# Mutations in a minibinder modelled against an amidase

Target, N-acetylmuramoyl-L-alanine amidase (possibly a single domain): MAGAKTWSKLGYETADEVTPGGRTIKKIILHCSATPEGEDYSIDTIDHSHKARNFSYYIDPDTKEKHYIGYHYIIKRDGTIVRCRPENVRGCHTSNHNYDSIGICYIGGCPARSVKDWNKQGKDTRTEAQKASINKLVRELKGKYGNPEVYGHRDFAAKACPSFDARTEFKNFK

Starting minibinder, 64 residues: QYEEVEEKGEKIKLPKFKSKEGKEFLKRFLEIIREDLKEKSKEEKEKFVKDLEALNKEELNLDN

Co-folded model of the target and the binder:
């Protein structure tokens, strides 16, 4: 291939393109959807919400449809790992840290909807299946990308996300 | 806490968003799903309202 496509200064406002030869990944960044404990969401609903927030899109190479979901992976409450944005496409999940990271989002992160002010507080709502899937995925990505460090969104922004201390939890993870 | 909006003769309760960002999010989300919402049952519309409320990020400063 003649070389990597050069992004225009405006290229990031329309679509992210697959980078030939892949991306250099230095971080894995964990997120939560910040949704009530016990509730699950379709990928379509999350994609629609990211579109409504004006995230950049990528083109599904098979269907040619635009997808706006900014995470590379979503972990459903039953532990299902859903691959979303391709790993060689820049994510849209952590300001200033998308270019060298893989974004993983588990569904949850707030108390149950019955709790007063559930949407004003974080809670580590990871199911045992979600914890197992996150560990499996992080292990695979660390093997693939030369042992990138694991962070939570909170390590880069004033947020509760991912509603637990991911950096500490994964500091000596094997 | 909710606003009523009429769609095809049916009233739907929508979460009341206070911030400019929340109001813009609501507007764009409704535009994205407007045609699909017209086809949905009462139960599906109720789930949509519940999902919209949960996806409003104005209170938690989330990464989405």
């Amino acid at each position: 291939m003649a070389g990597a496509k050069t992004w225009s200064k405006l290229g990031y406002e329309t679509a992210d393109e697959v980078t030939p030869g892949g991306r250099t990944i230095k971080k894995i960044i964990l997120h939560c959807s910040a949704t009530p404990e016990g509730e699950d969401y379709s990928i379509d609903t999350i994609d629609h919400s990211h579109k409504a927030r004006n995230f950049s899109y990528y083109i599904d190479p098979d269907t040619k449809e635009k997808h706006y979901i900014g995470y590379h992976y979503i972990i459903k409450r039953d532990g299902t790992i859903v691959r979303c944005r391709p790993e060689n496409v820049r994510g849209c999940h952590t300001s200033n840290h998308n270019y060298d990271s893989i974004g993983i989002c588990y569904i949850g992160g707030c108390p149950a909807r019955s709790v007063k002010d559930w949407n004003k507080q974080g809670k580590d709502t990871r199911t045992e299946a979600q914890k197992a899937s996150i560990n499996k995925l992080v292990r695979e990505l660390k093997g693939k990308y030369g042992n990138p460090e694991v962070y939570g969104h909170r390590d880069f922004a004033a947020k509760a996300c991912p509603s637990f201390d991911a950096r500490t939890e994964f500091k000596n993870f094997k | 806490q909710y606003e009523e909006v009429e769609e095809k003769g049916e009233k739907i309760k929508l979460p009341k968003f206070k911030s400019k960002e929340g109001k813009e999010f609501l507007k764009r989300f409704l535009e994205i799903i407007r045609e699909d919402l017209k086809e949905k049952s009462k139960e599906e519309k109720e789930k949509f309202v519940k999902d919209l409320e949960a996806l409003n990020k104005e209170e938690l400063n989330l990464d989405n």

The target site combines a helix running from Asp44 to Arg53 with loops carrying Ser33 to Pro36, Tyr41, Arg113, Trp118 and Lys159. Initially, the binder's helix 1 lies against the target helix, and its helix 2 reaches the loops. Binding has not been measured; all structures and outcomes here are computational predictions. Each design mutates the template, meaning the best binder so far.

## The face of the target helix

With the starting template as the baseline, F25S/R28H/L55Y lowers predicted affinity. In the template, binder Phe25 covers target Ser49, Ala52 and Arg53, binder Arg28 hydrogen-bonds to the backbone of that alanine, and binder Leu55 rests on target Ser49. The mutant cannot be placed reliably. A lost aromatic surface, a shorter hydrogen-bond donor or added bulk could each be responsible.

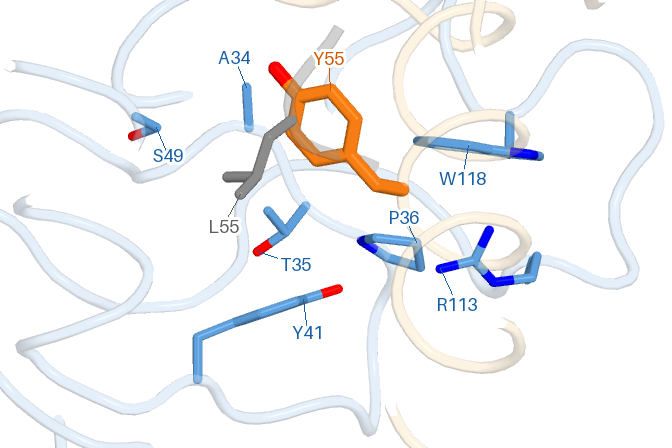
L55Y overlaid on the template's pose near target Tyr41 and Ser49, with the old side chain gray, the new one orange and target residues blue. Dashes in these pictures mark polar contacts in a single prediction; the discussion ignores those that don't recur across predictions.

Relative to the template, F25Y is predicted to bind about the same. The new ring keeps target Ala52 and Arg53 but leaves Ser49, and as the pose shifts, binder Leu55 reaches target Thr45. The position appears to tolerate a hydroxyl without profiting from it.

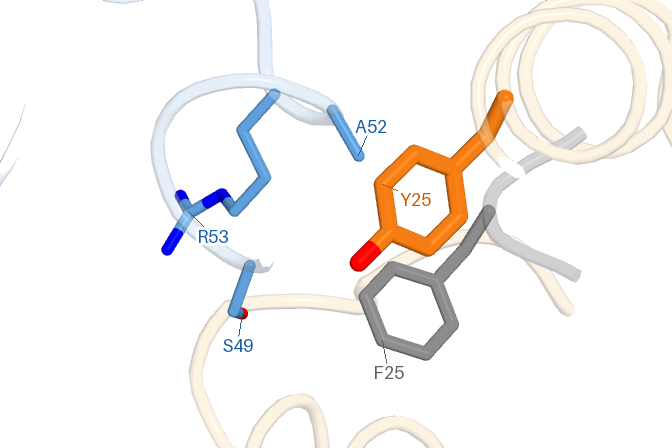
F25Y beside target Ser49, Ala52 and Arg53.

Consider I32Q/L55W. Predicted affinity falls below the template's, and no dependable binding mode emerges. Binder Ile32 had lain against target His48, Lys51 and Ala52, where a polar amide may be a poor substitute. Tryptophan may also be too large at position 55, and the two effects cannot be separated.

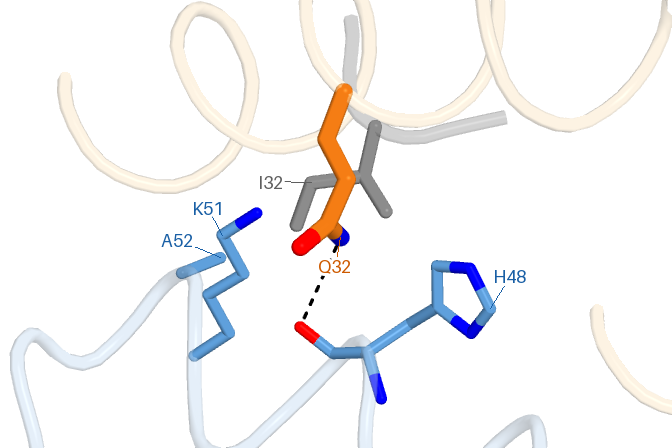
I32Q beside target His48, Lys51 and Ala52.

## The edges of the interface

In mutant L60A, modelled binding is roughly preserved. Binder Leu60, late in helix 2, lies against target Lys120, whereas alanine only grazes target Ala158. The leucine contact therefore seems to contribute little.

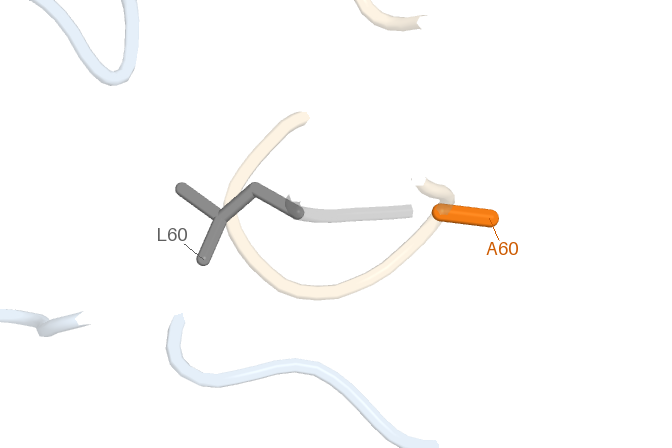
L60A, with the old binder overlaid on the new pose and no target residue close enough to draw.

E59M keeps predicted affinity near the template's baseline. Binder Glu59 only brushes target Lys120, and methionine finds no lasting partner, so little is gained or lost in this pose.

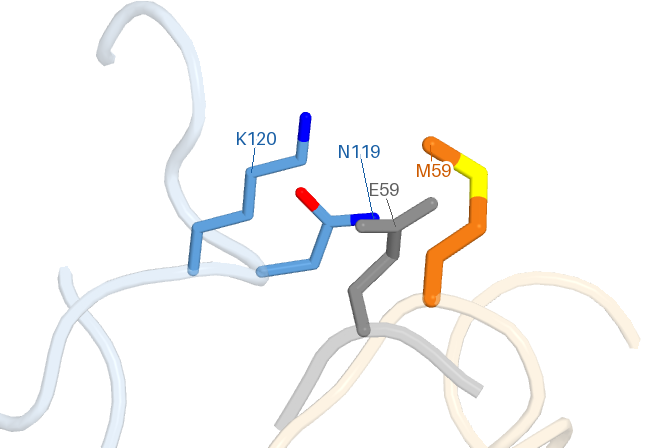
E59M near target Asn119 and Lys120.

Relative to the template, I33V/D36E/L62F is predicted to bind better, and it becomes the new template. In binder helix 1, Val33 retains the contact with target His48. Glu36 hydrogen-bonds to the same histidine, which the shorter aspartate did not steadily reach. In the binder's tail, Phe62 gives up the leucine's contact with target Ala34. The new hydrogen bond is a plausible source of the gain, although no mutation is tested alone.

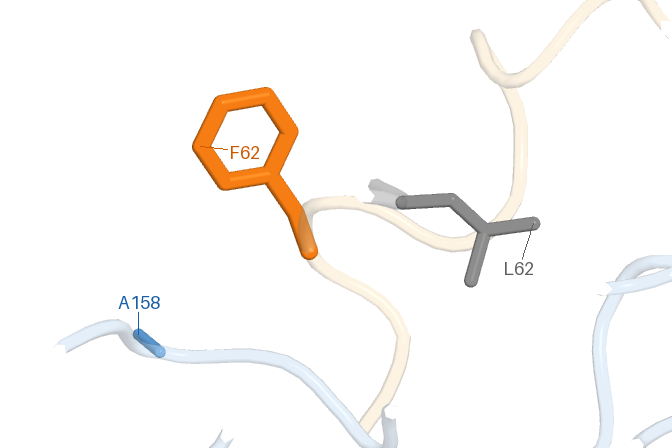
L62F near target Ala158, with the old binder overlaid on the new pose.

Consider V33A. Computed affinity rises, and the mutation is carried forward. Alanine scarcely meets target His48, against which valine had packed, while binder Asp51 gains a contact with target Thr45. A smaller side chain may let the helices settle more favorably against the target.

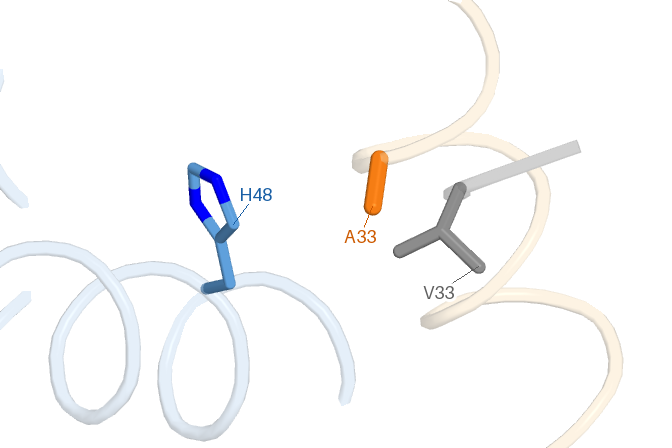
V33A beside target His48.

## Helix 2 and the target loops

In mutant E24D/K50I, predicted binding is greatly diminished, with no reliable placement on the target. Binder Glu24 has no steady partner. Binder Lys50 lies against target Arg113 and forms a backbone hydrogen bond with it, despite their like charges. Removing that repulsion might seem helpful, but isoleucine branches close to the backbone and may disturb the contact. Aspartate could also weaken helix 1.

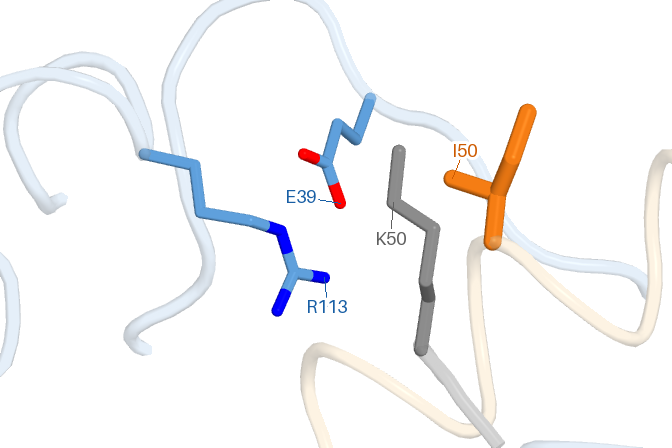
K50I overlaid on the template's pose near target Glu39 and Arg113.

With the template as the baseline, A54I sharply lowers predicted affinity. Binder Ala54 sits against target Pro36 and Tyr41, and the mutant has no well-defined pose. The larger, branched side chain may not fit while the rest of the binder favors this arrangement.

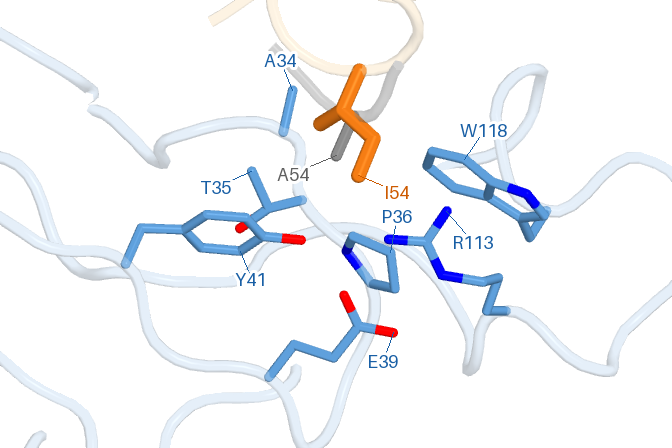
A54I among target Thr35, Pro36, Tyr41, Arg113 and Trp118.

Relative to the template, E53Q/F62L is expected to bind better and replaces it. Binder Gln53 loses the glutamate's salt bridge to target Arg113, only skimming that residue and target Trp118. Restoring binder Leu62 removes contacts that Phe62 makes in this template with target Lys120 to Gly122 and Ala160.

The pose shifts, and binder Asp51 now hydrogen-bonds to target Thr45 and the Ser42 backbone, as binder Asn56 does to the target Ala34 backbone. These bonds may outweigh the losses, which include the one between binder Glu36 and target His48.

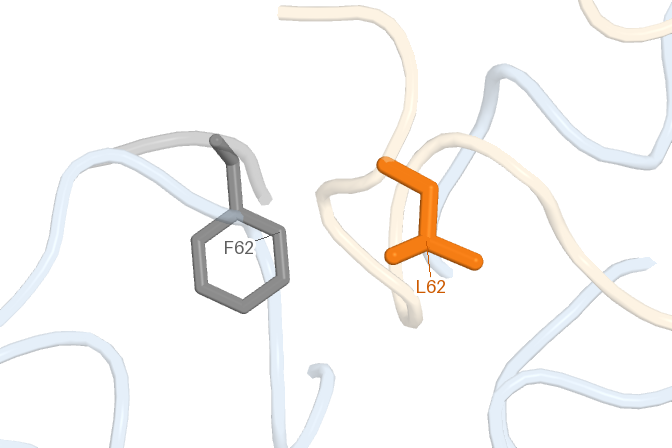
F62L, with the old binder overlaid on the new pose and no target residue close enough to draw.

Consider E31K/A54I/E59Q. Predicted affinity drops far below the template's. Binder position 31 makes no steady contact before or after, while Ile54 trades target Pro36 and Tyr41 for Thr35 and Trp118. Binder Glu59, which in this template forms a salt bridge with target Lys159, becomes a glutamine hydrogen-bonded to target Arg53. In the shifted pose, binder Phe25 and Phe29 lose contacts with the target helix, which may contribute to the decline.

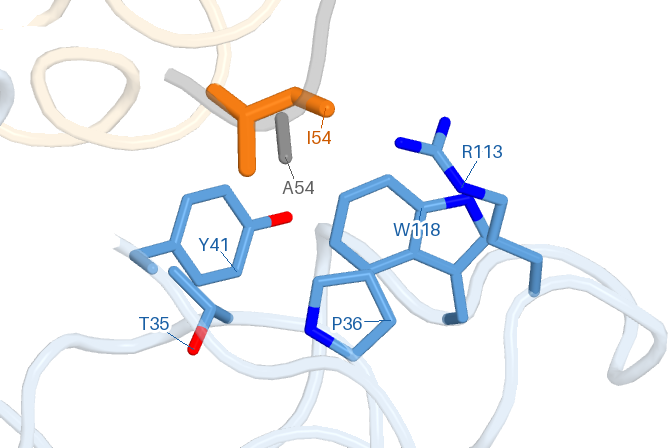
A54I with target Thr35, Pro36, Tyr41, Arg113 and Trp118.

In mutant E43K/A54I/E59Q, modelled binding is also much diminished, and the binder's position is uncertain. Binder Glu43 has no steady target contact to lose. Suspicion falls on the added bulk near target Pro36 and Tyr41 and on the neutralized partner of target Lys159.

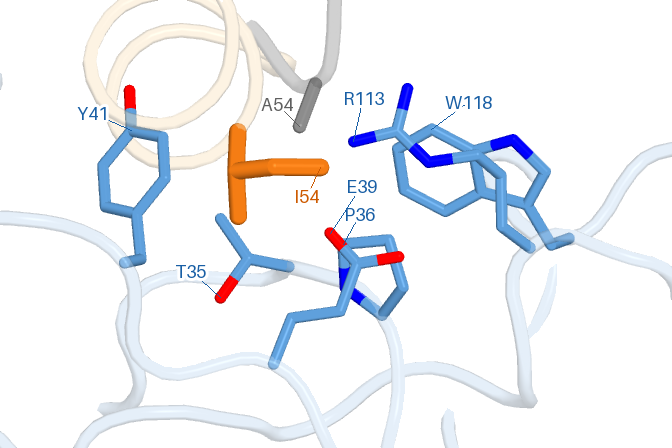
A54I overlaid on the template's pose near target Pro36, Glu39 and Tyr41.

Against the template, F17L/A54I lowers predicted affinity by a wide margin. Binder loop position 17 stays clear of the target. Binder Ile54 again moves to target Thr35 and Trp118, and binder Phe29 comes away from target His48 and Ser49. Because Glu59 is retained here, its mutation is not needed for such a decline.

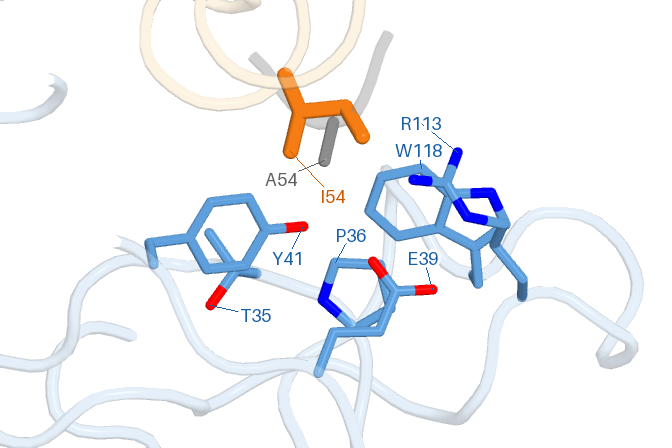
A54I with target Thr35, Tyr41 and Trp118.

Relative to the template, Y2F/A54I/E59Q is predicted to bind far worse and yields no trustworthy pose. Tyr2, in the binder's first strand, has only a glancing contact with target Trp118. Removing its hydroxyl evidently does not offset the changes in helix 2.

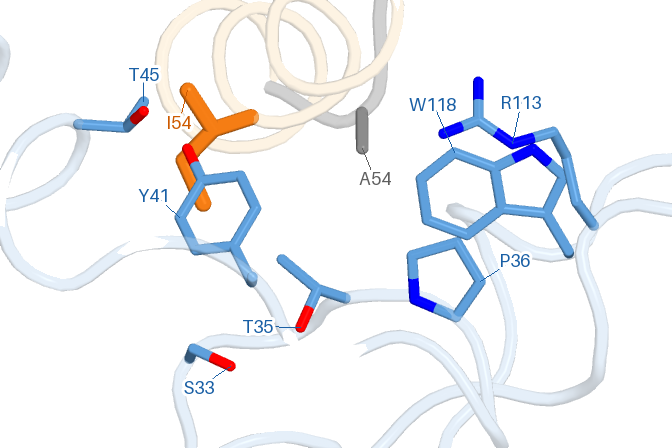
A54I overlaid on the template's pose near target Thr35, Pro36, Tyr41 and Trp118.

Consider E10V/K45F/A54I. Predicted affinity is raised, and all three mutations enter the template. Neither binder position 10, in strand 2, nor 45, in helix 2, contacts the target steadily before or after. The pose shifts so that binder Ile54 lightly touches target Thr35, Pro36, Tyr41, Arg113 and Trp118. Binder Glu35 gains a salt bridge to target Lys51, while binder Phe25 and Phe29 lose contacts.

Since A54I fares badly with other companions, Val10, Phe45 or both may alter the binder's own packing so that isoleucine is accommodated. The contacts do not establish this.

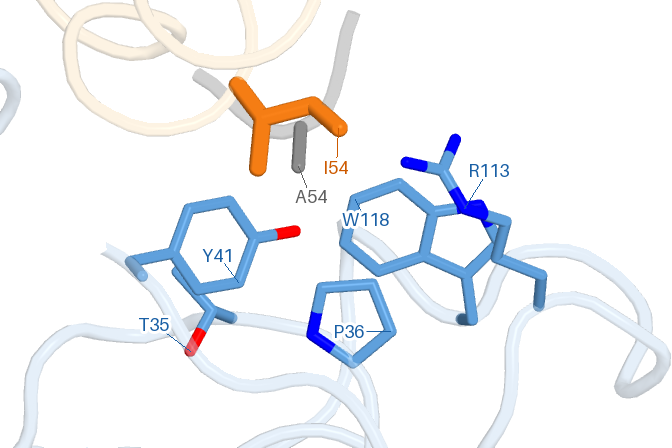
A54I surrounded by target Thr35, Pro36, Tyr41, Arg113 and Trp118.

## A binder loop and the middle of helix 2

In mutant F17L, computed binding is enhanced, and the mutation is kept. Neither side chain makes steady contact with the target, so the contacts offer no explanation. The same mutation was part of a much poorer design with A54I, suggesting that its value depends on the surrounding sequence.

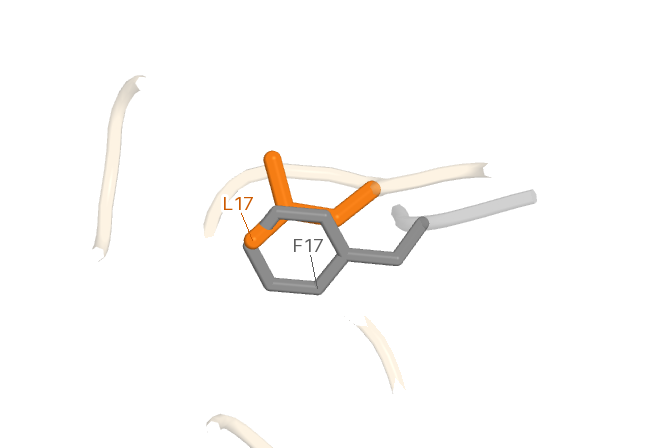
F17L, with no target residue close enough to draw.

With the template as the baseline, L55K greatly lowers predicted affinity and leaves the pose unresolved. Binder Leu55 now nestles among target Tyr41, Thr45, Ile46 and Ser49. Lysine would put a charge in this largely nonpolar pocket. Together with the earlier tyrosine and tryptophan designs, this suggests a preference for a medium-sized aliphatic side chain.

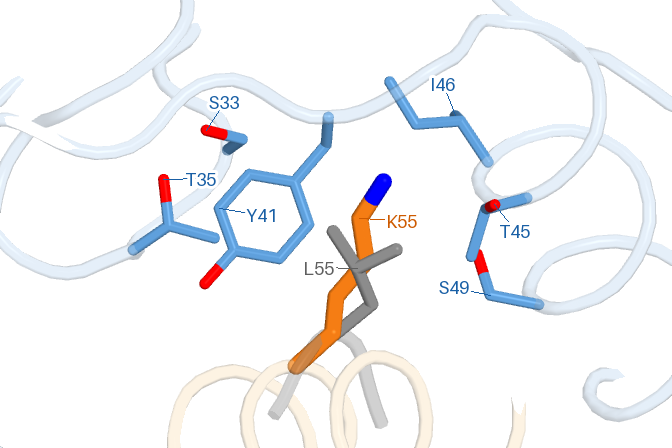
L55K overlaid on the template's pose near target Tyr41, Thr45, Ile46 and Ser49.

Relative to the template, L52A/E59I is predicted to bind worse. Binder Leu52 covers target Thr45, His48 and Ser49, whereas alanine only grazes the threonine and serine. Binder Ile59 cannot maintain the salt bridge that Glu59 now makes with target Arg53. New hydrogen bonds from binder Asn56 to target Ser49 and Arg53 apparently do not compensate, and either mutation could account for the loss.

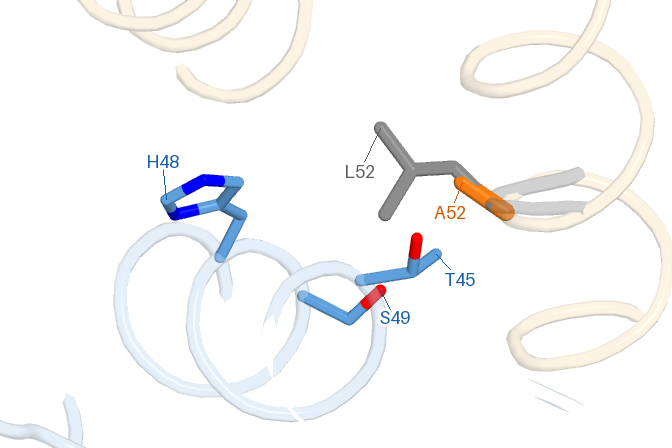
L52A beside target Thr45, His48 and Ser49.

## The assembled interface

The best design carries E10V/F17L/I33A/D36E/K45F/E53Q/A54I. It is predicted to bind far better than the starting binder, with a confidently modelled interface.

Its sequence: QYEEVEEKGVKIKLPKLKSKEGKEFLKRFLEIAREELKEKSKEEFEKFVKDLQILNKEELNLDN

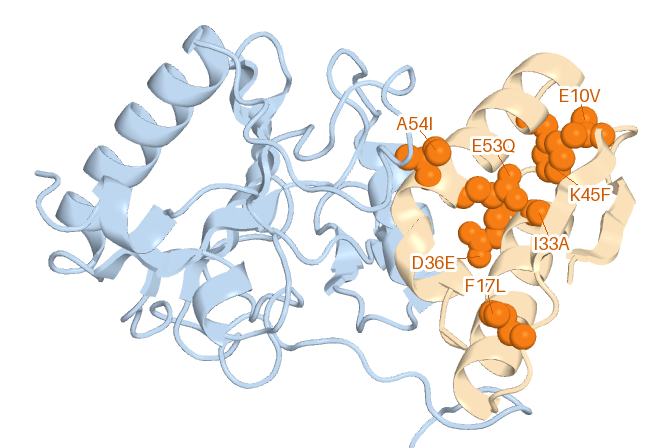
The final complex, with the target pale blue, the binder pale orange and side chains that differ from the start as orange spheres.

The predictions favor nonpolar coverage of the target helix. Binder Leu55 fills the pocket at target Tyr41, Thr45, Ile46 and Ser49, with binder Phe48 and Leu52 alongside on target Thr45 and His48. From helix 1, Ile32 covers target His48, Lys51 and Ala52, and an aromatic residue at 25 meets that alanine. Position 33 does best when small. Binder Ile54 contacts target Thr35, Tyr41, Arg113 and Trp118, but appears in a favored design only when accompanied by Val10 and Phe45.

Polar contacts border this patch. Binder Glu36, Glu58 and Glu59 pair with target Lys51, Lys159 and Arg53, respectively, while binder Arg28, Asn56 and Lys57 hydrogen-bond to the target backbone at Ala52, Ser49 and Ala34. Most of these are not tested individually, and the early salt bridge to target Arg113 appears dispensable.

The predictions argue most directly against lysine at binder position 55 and against isoleucine at 54 without supporting changes. Less certainly, since these mutations come in combinations, they disfavor large aromatics at 55, glutamine at 32, isoleucine at 50, shorter side chains at 25, 28 or 52, and loss of the acid at 59 once it has a salt-bridge partner.